Shaping a minibinder against a PilZ domain

This site on a PilZ domain-containing protein from Thalassoglobus poses a problem of mixed chemistry. Its strands and loops expose prolines and other nonpolar side chains among arginines and acidic groups, so a binder has to cover greasy surface without burying an unpaired charge.

The target sequence is: MSSSSKSTSETSTPVCRRKGERSPLPVEVKILVAERAISGIVRDVTMDTKGGGHAIGISLMHFEPLSVDSEYVCQTVTQVKQLPGEFKVQVRWCRYFEDEAFVSGGIIQ

The 87-residue starting minibinder is: QLSRSERRELLLKIYYSVYEAISFRRQGRLEEARKLLEKLKKNPIAREFMRRYGPRYSFGGPPYPEGFPLDEFDRAFREFWREYMRQ

Computed backbone of the complex, before any changes:
């Protein structure tokens, strides 16, 4: 009687994970809104999957709502290599966090 | 006694510092994360947050393989923020 095993041995090697879609990057920013600057922080960024070392997505916390689909100029207070000192964010969503704080996500232009 | 605005600014600084510690930890820079945590403990409000939630969000433990559970941290910090602002 021959073997009746129907299974074949499969090599199950865990795929090396890329960095997560959200990488913590705590950076203080000024967000330019109309003719004034408001304070905010970068929470995390989404890095280019090709390993270019620059961010393409971003999440922010700030104390007034931002308009979805609008673009805002942001200026970092402290230089970091993942972000230029000045960059533009197109806001994709904005949600209430707590006590007049808001969280936004967007695409770095 | 701190104004409401001053309390919010304090909470934002604490939130920022915790993200900084998470960033160090994710990079495997555990001593830098620990030193930041020790510095943060000089703030009584930050110390209280870490006392309540610290074991869940230990900054001295092994690095997470990918991404710290930021959504869970955000929920915990929102609860703390709400409670702190109510007093």
């Amino acid at each position: 009687m021959s073997s009746s095993s129907k299974s074949t041995s499969e090599t199950s090697t865990p795929v090396c994970r890329r960095k997560g879609e959200r990488s913590p990057l705590p950076v203080e920013v000024k967000i330019l809104v109309a003719e004034r600057a408001i304070s905010g922080i970068v929470r995390d960024v989404t890095m280019d999957t090709k390993g270019g070392g620059h961010a393409i997505g971003i999440s922010l916390m700030h104390f007034e709502p931002l308009s979805v689909d609008s673009e805002y100029v942001c200026q970092t207070v402290t230089q970091v290599k993942q972000l230029p000192g000045e960059f533009k964010v197109q806001v994709r969503w904005c949600r209430y966090f707590e006590d007049e704080a808001f969280v936004s996500g967007g695409i770095i232009q | 006694q701190l104004s409401r605005s001053e309390r919010r600014e304090l909470l934002l600084k604490i939130y920022y510092s915790v993200y900084e510690a998470i960033s160090f930890r994710r990079q495997g820079r555990l001593e830098e994360a620990r030193k930041l945590l020790e510095k943060l403990k000089k703030n009584p409000i930050a110390r209280e947050f870490m006392r309540r939630y610290g074991p869940r969000y230990s900054f001295g433990g092994p690095p997470y393989p990918e991404g710290f559970p930021l959504d869970e941290f955000d929920r915990a910090f929102r609860e703390f923020w709400r409670e702190y602002m109510r007093q």

All structures and outcomes here are computed, and none has been confirmed by experiment. Mutations are always in the binder, and each variant is compared with the parent sequence, the best design up to that point.

The first variant, with leucine in place of Arg4, leucine in place of Ile22 and phenylalanine in place of Arg78, has lower predicted affinity. Arg4 pairs with the target's Asp99, while Arg78 pairs with its Glu98 and hydrogen-bonds to its Phe97 backbone. Nonpolar replacements can do none of this, and the complex cannot be placed reliably.

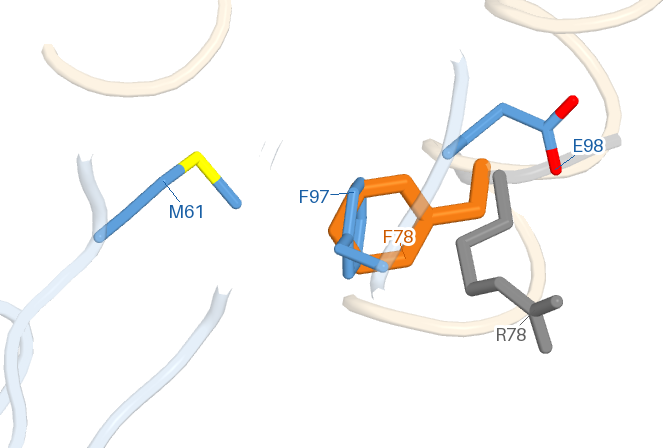
Phenylalanine in place of Arg78, overlaid on the parent pose near target Met61, Phe97 and Glu98, with the old side chain gray, the new one orange and target residues blue. In every panel, a dashed line is a polar contact in that particular model; some don't hold up in repeat predictions, and the text doesn't count them.

With leucine in place of Ile22, proline in place of Gly61 and serine in place of Met85, the model shows a loss in affinity. Ile22 and Met85 lie against the target's Pro24 and Asp99. Gly61 has no stable contact, though proline could strain its loop. The pose is uncertain, and the three effects cannot be separated.

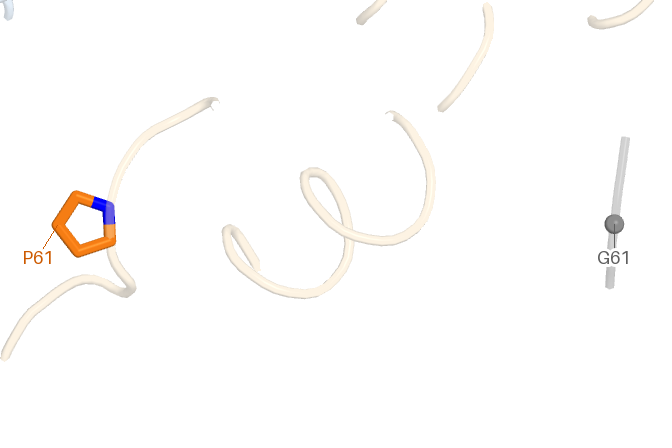
Proline in place of Gly61, overlaid on the parent pose, with no target residue close enough to draw.

For glutamine in place of Glu66, alanine in place of Leu70 and methionine in place of Arg78, the computed verdict is a loss. Alanine offers less surface where Leu70 meets the target's Arg22 and Asp44, and methionine cannot form the Arg78 salt bridge. Either might explain the poorly defined complex.

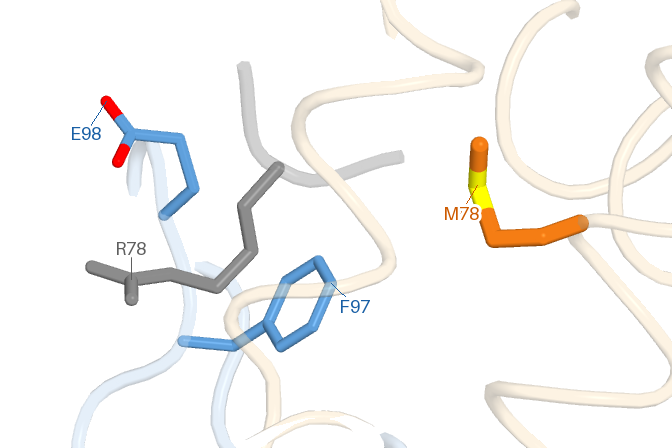
Methionine in place of Arg78, overlaid on the parent pose beside target Phe97 and Glu98.

If we put glutamate in place of Arg51, the binder is expected to bind worse. This helix 3 residue has no persistent target contact, so the contacts do not explain why the pose becomes uncertain.

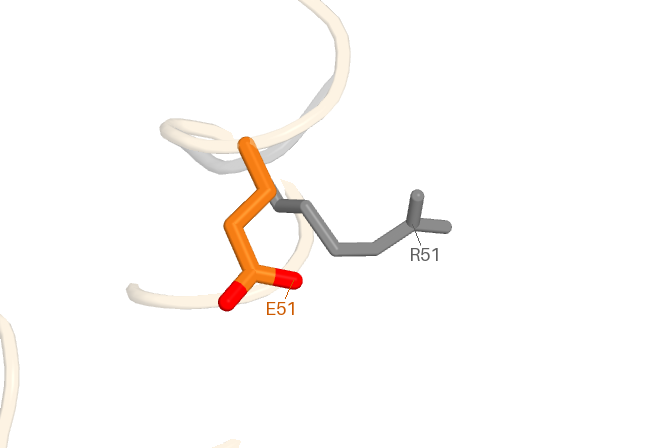
Glutamate in place of Arg51, overlaid on the parent pose, with no target residue nearby.

Think of glutamate in place of both Tyr19 and Ser23, with glutamine in place of Arg26, as a predicted downgrade. All three original residues rest on the target's Pro24, and Arg26 also hydrogen-bonds to its Arg22 backbone. No dependable pose emerges, plausibly because carboxylates make poor cover for a proline ring.

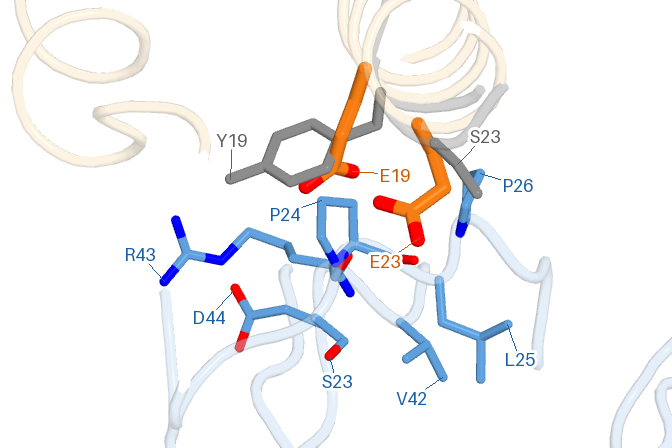
Glutamates in place of Tyr19 and Ser23, overlaid on the parent pose near target Pro24, Pro26, Arg43 and Asp44.

The variant with glutamine in place of Ile22 alone has lower modelled affinity. A polar amide replaces hydrocarbon against the target's Pro24, and the docking becomes unreliable, suggesting that this contact prefers a nonpolar partner.

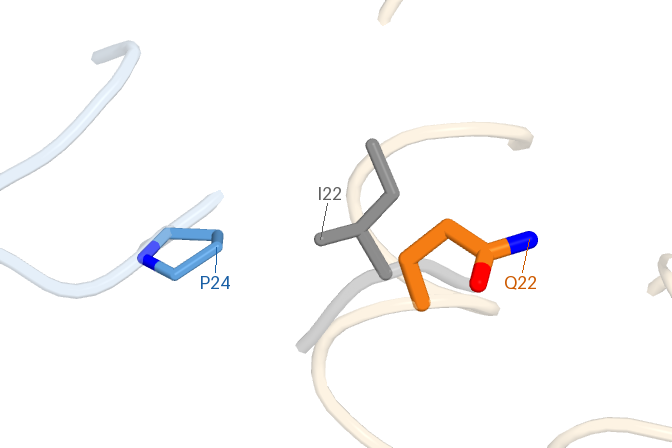
Glutamine in place of Ile22, beside target Pro24.

With tyrosine in place of Asp74, predicted affinity falls. This helix 4 aspartate forms a salt bridge with the target's Arg43, which a neutral, bulky ring cannot reproduce. That probably accounts for the ill-defined pose.

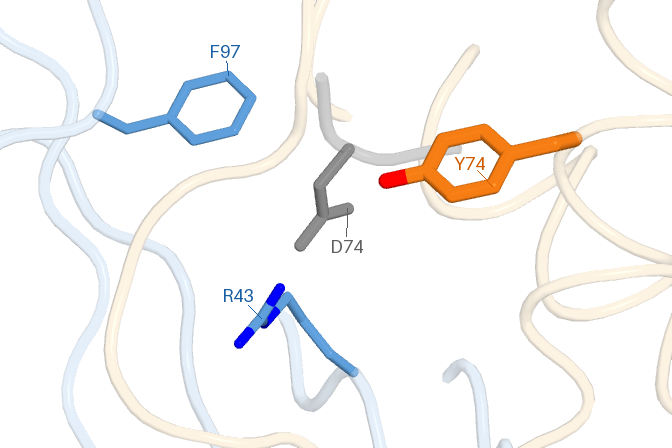
Tyrosine in place of Asp74, overlaid on the parent pose near target Arg43 and Phe97.

Methionine in place of Arg8, alanine in place of Ile22 and methionine in place of Arg82 register as a computed loss. Arg8 pairs with the target's Asp99 and Glu100, and Arg82 with its Glu98. Both charges go, along with bulk beside the target's Pro24, and the model finds no convincing placement.

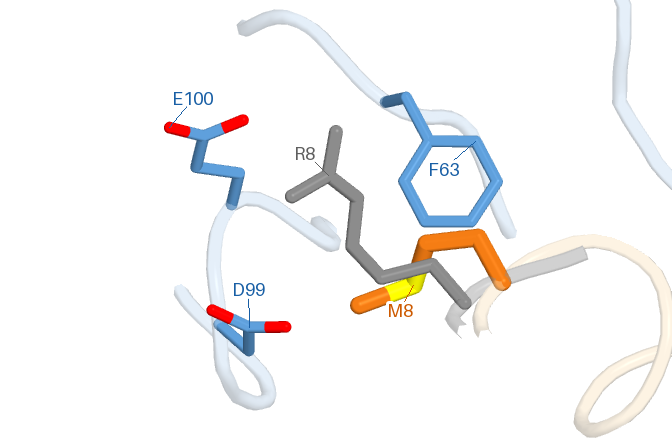
Methionine in place of Arg8, overlaid on the parent pose near target Phe63, Asp99 and Glu100.

If phenylalanine stands in place of Tyr15, binding is predicted to weaken. Tyr15 lies against the target's Ile41, Arg43 and Met61 and hydrogen-bonds to that arginine. Only the hydroxyl is removed, yet the pose loses definition, so a ring here may need its polar tip.

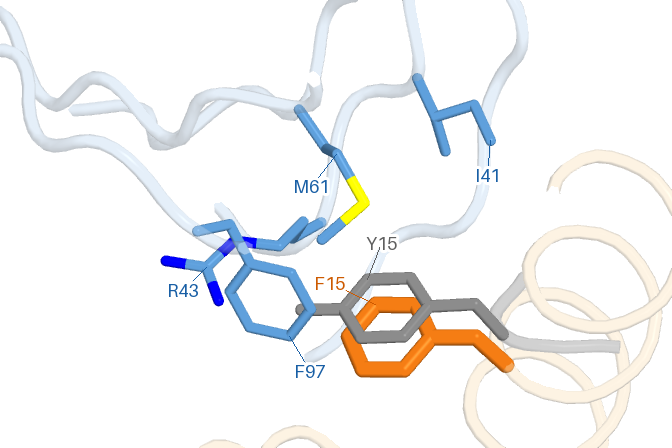
Phenylalanine in place of Tyr15, among target Ile41, Arg43, Met61 and Phe97.

Threonine in place of Tyr15, glutamine in place of Glu20 and serine in place of Met85 amount to a predicted upgrade. Thr15 touches the target's Arg43 and Met61 without the hydrogen bond, which is evidently dispensable in this setting. Gln20 stays on the target's Pro26, and Ser85 only grazes its Asp99. The binder shifts: Arg4 trades target Asp99 for Glu100, Arg7 pairs with target Asp99, and Leu11 reaches target Phe97. A smaller residue at 15 may permit this reseating, although no mutation is isolated. All three carry forward.

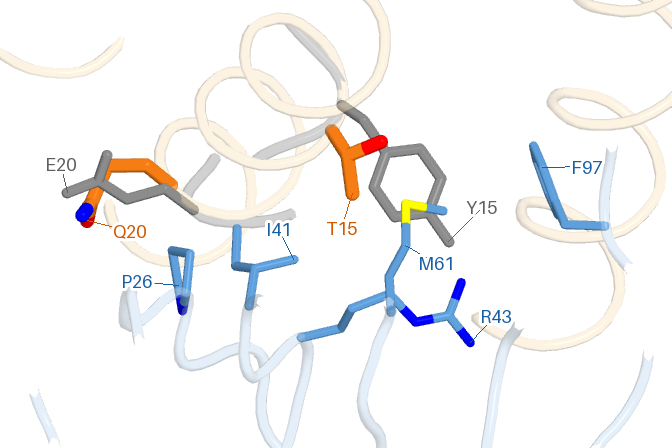
Threonine in place of Tyr15 and glutamine in place of Glu20, with target Pro26, Ile41, Arg43, Met61 and Phe97.

The variant with alanine in place of Ser23 has higher predicted affinity and becomes the parent sequence. Contact with the target's Pro24 persists, and a further shift brings the binder's Phe59 onto the target's Arg95. Alanine probably suits the proline better than a hydroxyl does, and it also favors helix formation.

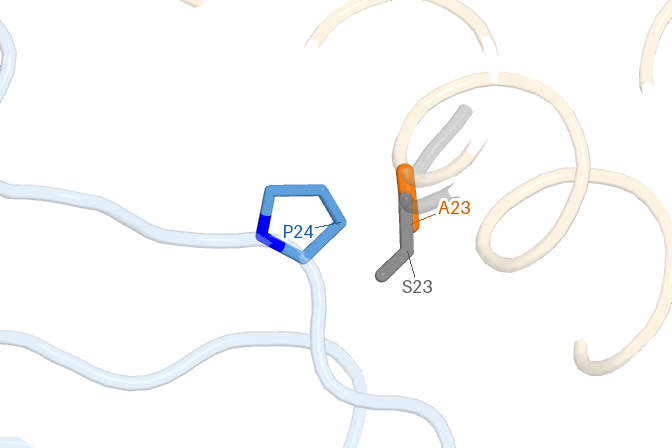
Alanine in place of Ser23, beside target Pro24.

With tyrosine in place of Arg4, isoleucine in place of Ala23 and tryptophan in place of Arg26, modelled affinity drops sharply. The arginines supplied a salt bridge to the target's Glu100 and a hydrogen bond to its Arg22 backbone. Removing them while crowding the target's Pro24 could explain why no credible pose remains.

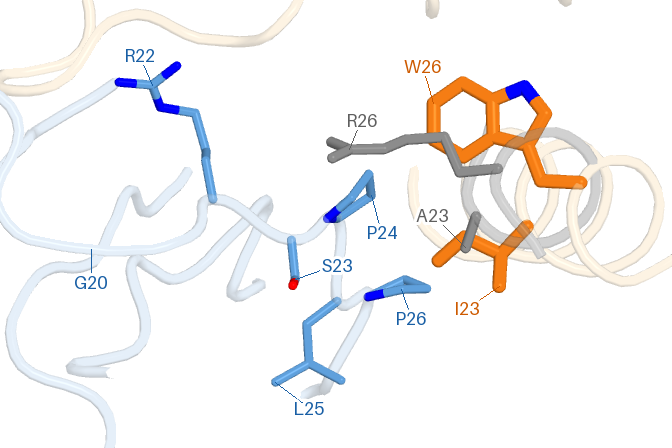
Tryptophan in place of Arg26 and isoleucine in place of Ala23, near target Arg22, Pro24 and Pro26.

For lysine in place of Arg7, leucine in place of Ile22 and alanine in place of Glu66, the computed verdict is a gain, and all three are kept. Leu22 packs against the target's Pro24, which Ile22 by now only brushed. Lys7 gives up the salt bridge to target Asp99, and position 66 makes no stable contact either way. As the pose moves, Leu12 gains target Gly40 and Phe59 leaves target Arg95. Better proline packing may contribute, but Leu22 also appeared in two losing combinations, so its own effect is unresolved.

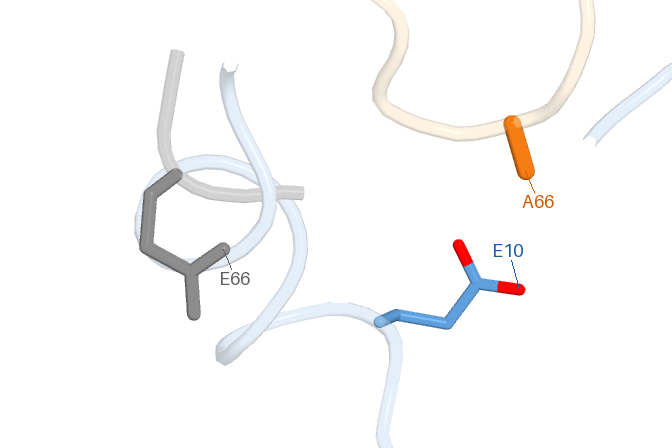
Alanine in place of Glu66, with the old binder overlaid on the new pose and target Glu10 drawn.

If we put tyrosine in place of Leu22, phenylalanine in place of Tyr53 and tryptophan in place of Phe68, the binder is expected to bind far worse. Tyr22 leaves the target's Pro24, which Trp68 now touches. Tyr53 had lain against target Phe97 and Glu98 and hydrogen-bonded to Asp99; phenylalanine retains none of this. In the shifted pose Arg56 also loses target Phe97, and new contacts from Leu70, Asp74 and Phe77 apparently cannot compensate.

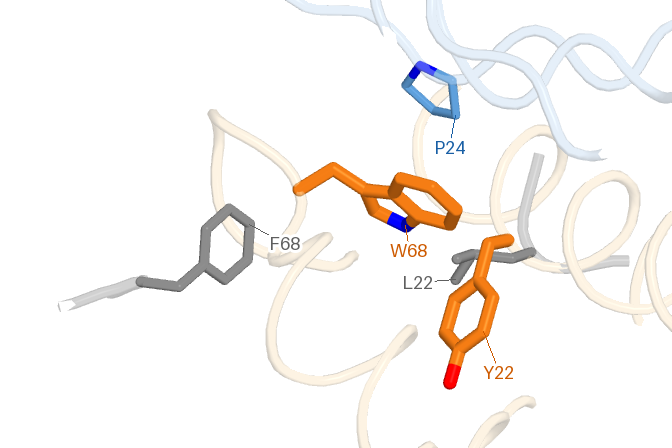
Tryptophan in place of Phe68 and tyrosine in place of Leu22 near target Pro24, with the old binder overlaid on the new pose.

Think of tyrosine in place of Phe24, aspartate in place of Glu32 and alanine in place of Tyr64 as a modelled downgrade. None holds a target contact, so the effect is presumably indirect. The binder moves, and Leu11, Leu12 and Thr15 lose the target's Phe63, Gly40 and Ile41 respectively, although Leu11 and Leu70 find other partners.

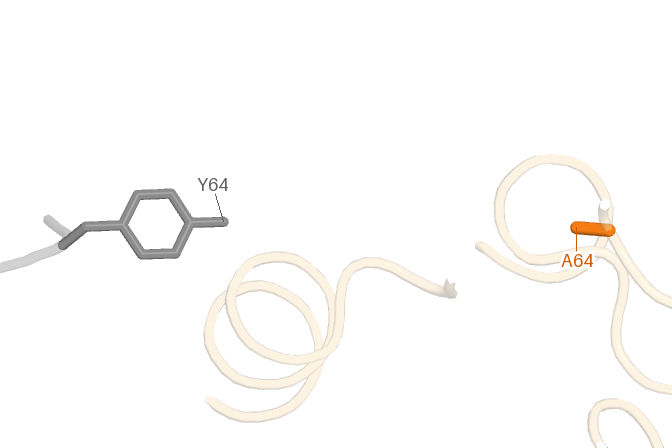
Alanine in place of Tyr64, with the old binder overlaid on the new pose and no target residue nearby.

The variant with glycine in place of Arg47 has lower predicted affinity. Neither residue engages the target, but glycine may loosen helix 3. The shifted pose gains some packing while separating Leu12 from target Gly40, Arg26 from target Pro24 and Tyr53 from target Glu98.

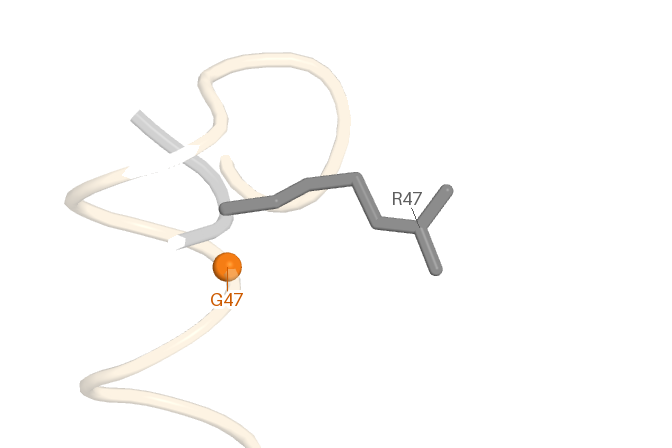
Glycine in place of Arg47, with the old binder overlaid on the new pose and no target residue in range.

With histidine in place of Arg56, aspartate in place of Pro63 and serine in place of Gly67, computed affinity declines. Arg56 lies on the target's Phe97, hydrogen-bonds to its backbone and pairs with neighboring Glu98. The shorter histidine does none of this, making it the likeliest cause, since neither loop position has a lasting contact.

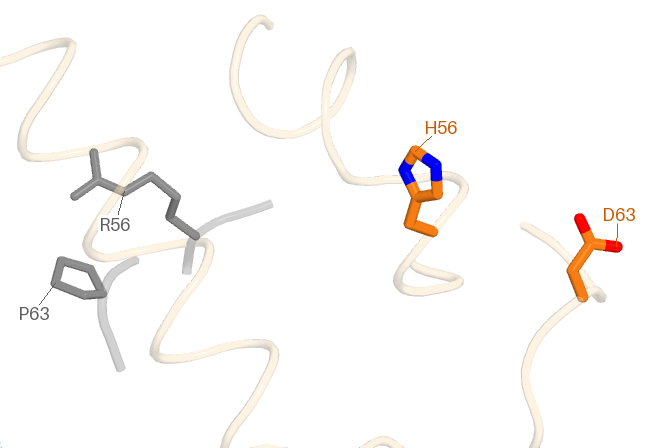
Histidine in place of Arg56 and aspartate in place of Pro63, with the old binder overlaid on the new pose and no target residue close enough to draw.

Histidine in place of Arg8, arginine in place of Leu11 and alanine in place of Gly60 register as a large predicted loss. Arg8 and Leu11 both cover the target's Phe63, and Arg8 pairs with its Glu100. The mutations remove one charge from its partner, put another on a nonpolar contact and add bulk where the binder's loop skims the target. No reliable pose survives.

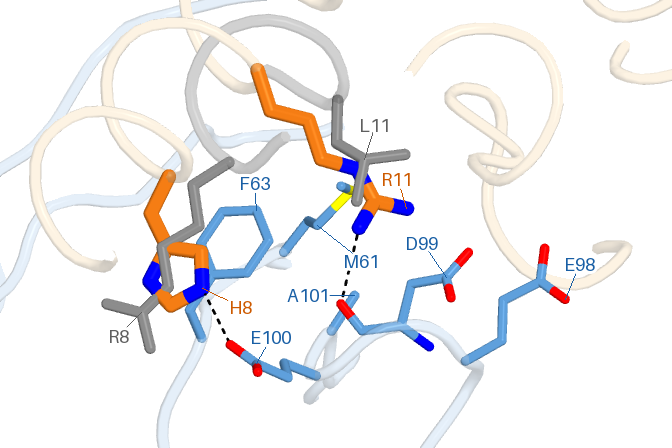
Arginine in place of Leu11 and histidine in place of Arg8, near target Met61, Phe63, Asp99 and Glu100.

If we put tryptophan in place of Leu22, phenylalanine in place of Arg56 and asparagine in place of Phe73, binding is predicted to worsen. Trp22 and Phe56 keep their packing on the target's Pro24 and Phe97, but Arg56's polar bonds disappear. Phe73 had spanned target Arg22, Ser23, Pro24 and Asp44, whereas asparagine makes only glancing contact. Asp71 also loses its salt bridge to target Arg22, and a new hydrogen bond from Tyr53 to target Glu98 seems insufficient compensation.

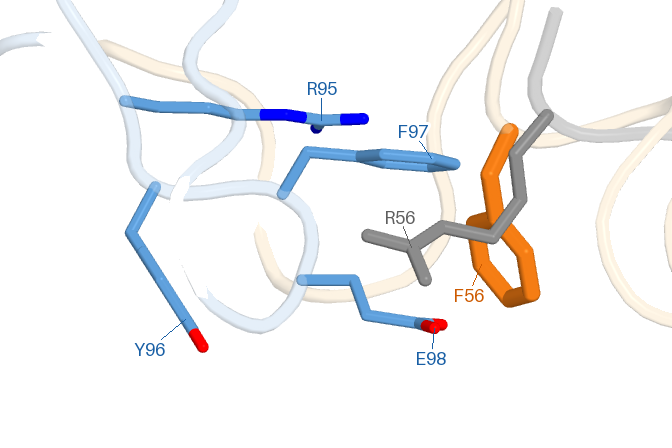
Phenylalanine in place of Arg56, beside target Arg95, Tyr96, Phe97 and Glu98.

The best design therefore carries Lys7, Thr15, Gln20, Leu22, Ala23, Ala66 and Ser85. It is predicted to bind far better than the starting design, with a confidently modelled interface.

Its sequence is: QLSRSEKRELLLKITYSVYQALAFRRQGRLEEARKLLEKLKKNPIAREFMRRYGPRYSFGGPPYPAGFPLDEFDRAFREFWREYSRQ

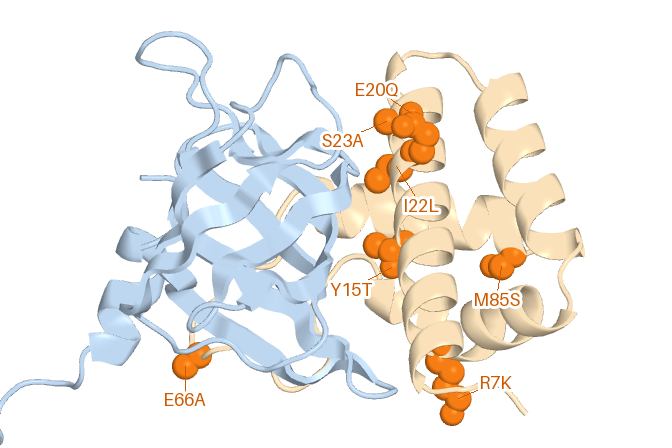
The final complex, with the target pale blue, the binder pale orange and side chains that differ from the start as orange spheres.

The predictions favor a binder whose first helix covers the target's nonpolar surface with modestly sized side chains: Leu22 and Ala23 on target Pro24, and Leu11, Leu12 and Thr15 across target Phe63, Ile41 and Arg43. The binder's Tyr16, Tyr19 and Phe73 add broad aromatic cover around the two target prolines. Polar partners complete the interface, with Arg4 and Arg8 on target Glu100, Arg56 and Tyr53 on the target's Phe97 to Asp99 stretch, Arg26 on the target's Arg22 backbone, and Asp71 and Asp74 paired with that arginine's side chain. Many of these preferences rest on contacts or combined mutations alone. With that caution, the predictions argue against polar or oversized residues at binder positions 22 and 23, against removing the arginines at 8, 26 and 56, and against assuming that a position outside the interface is free to change.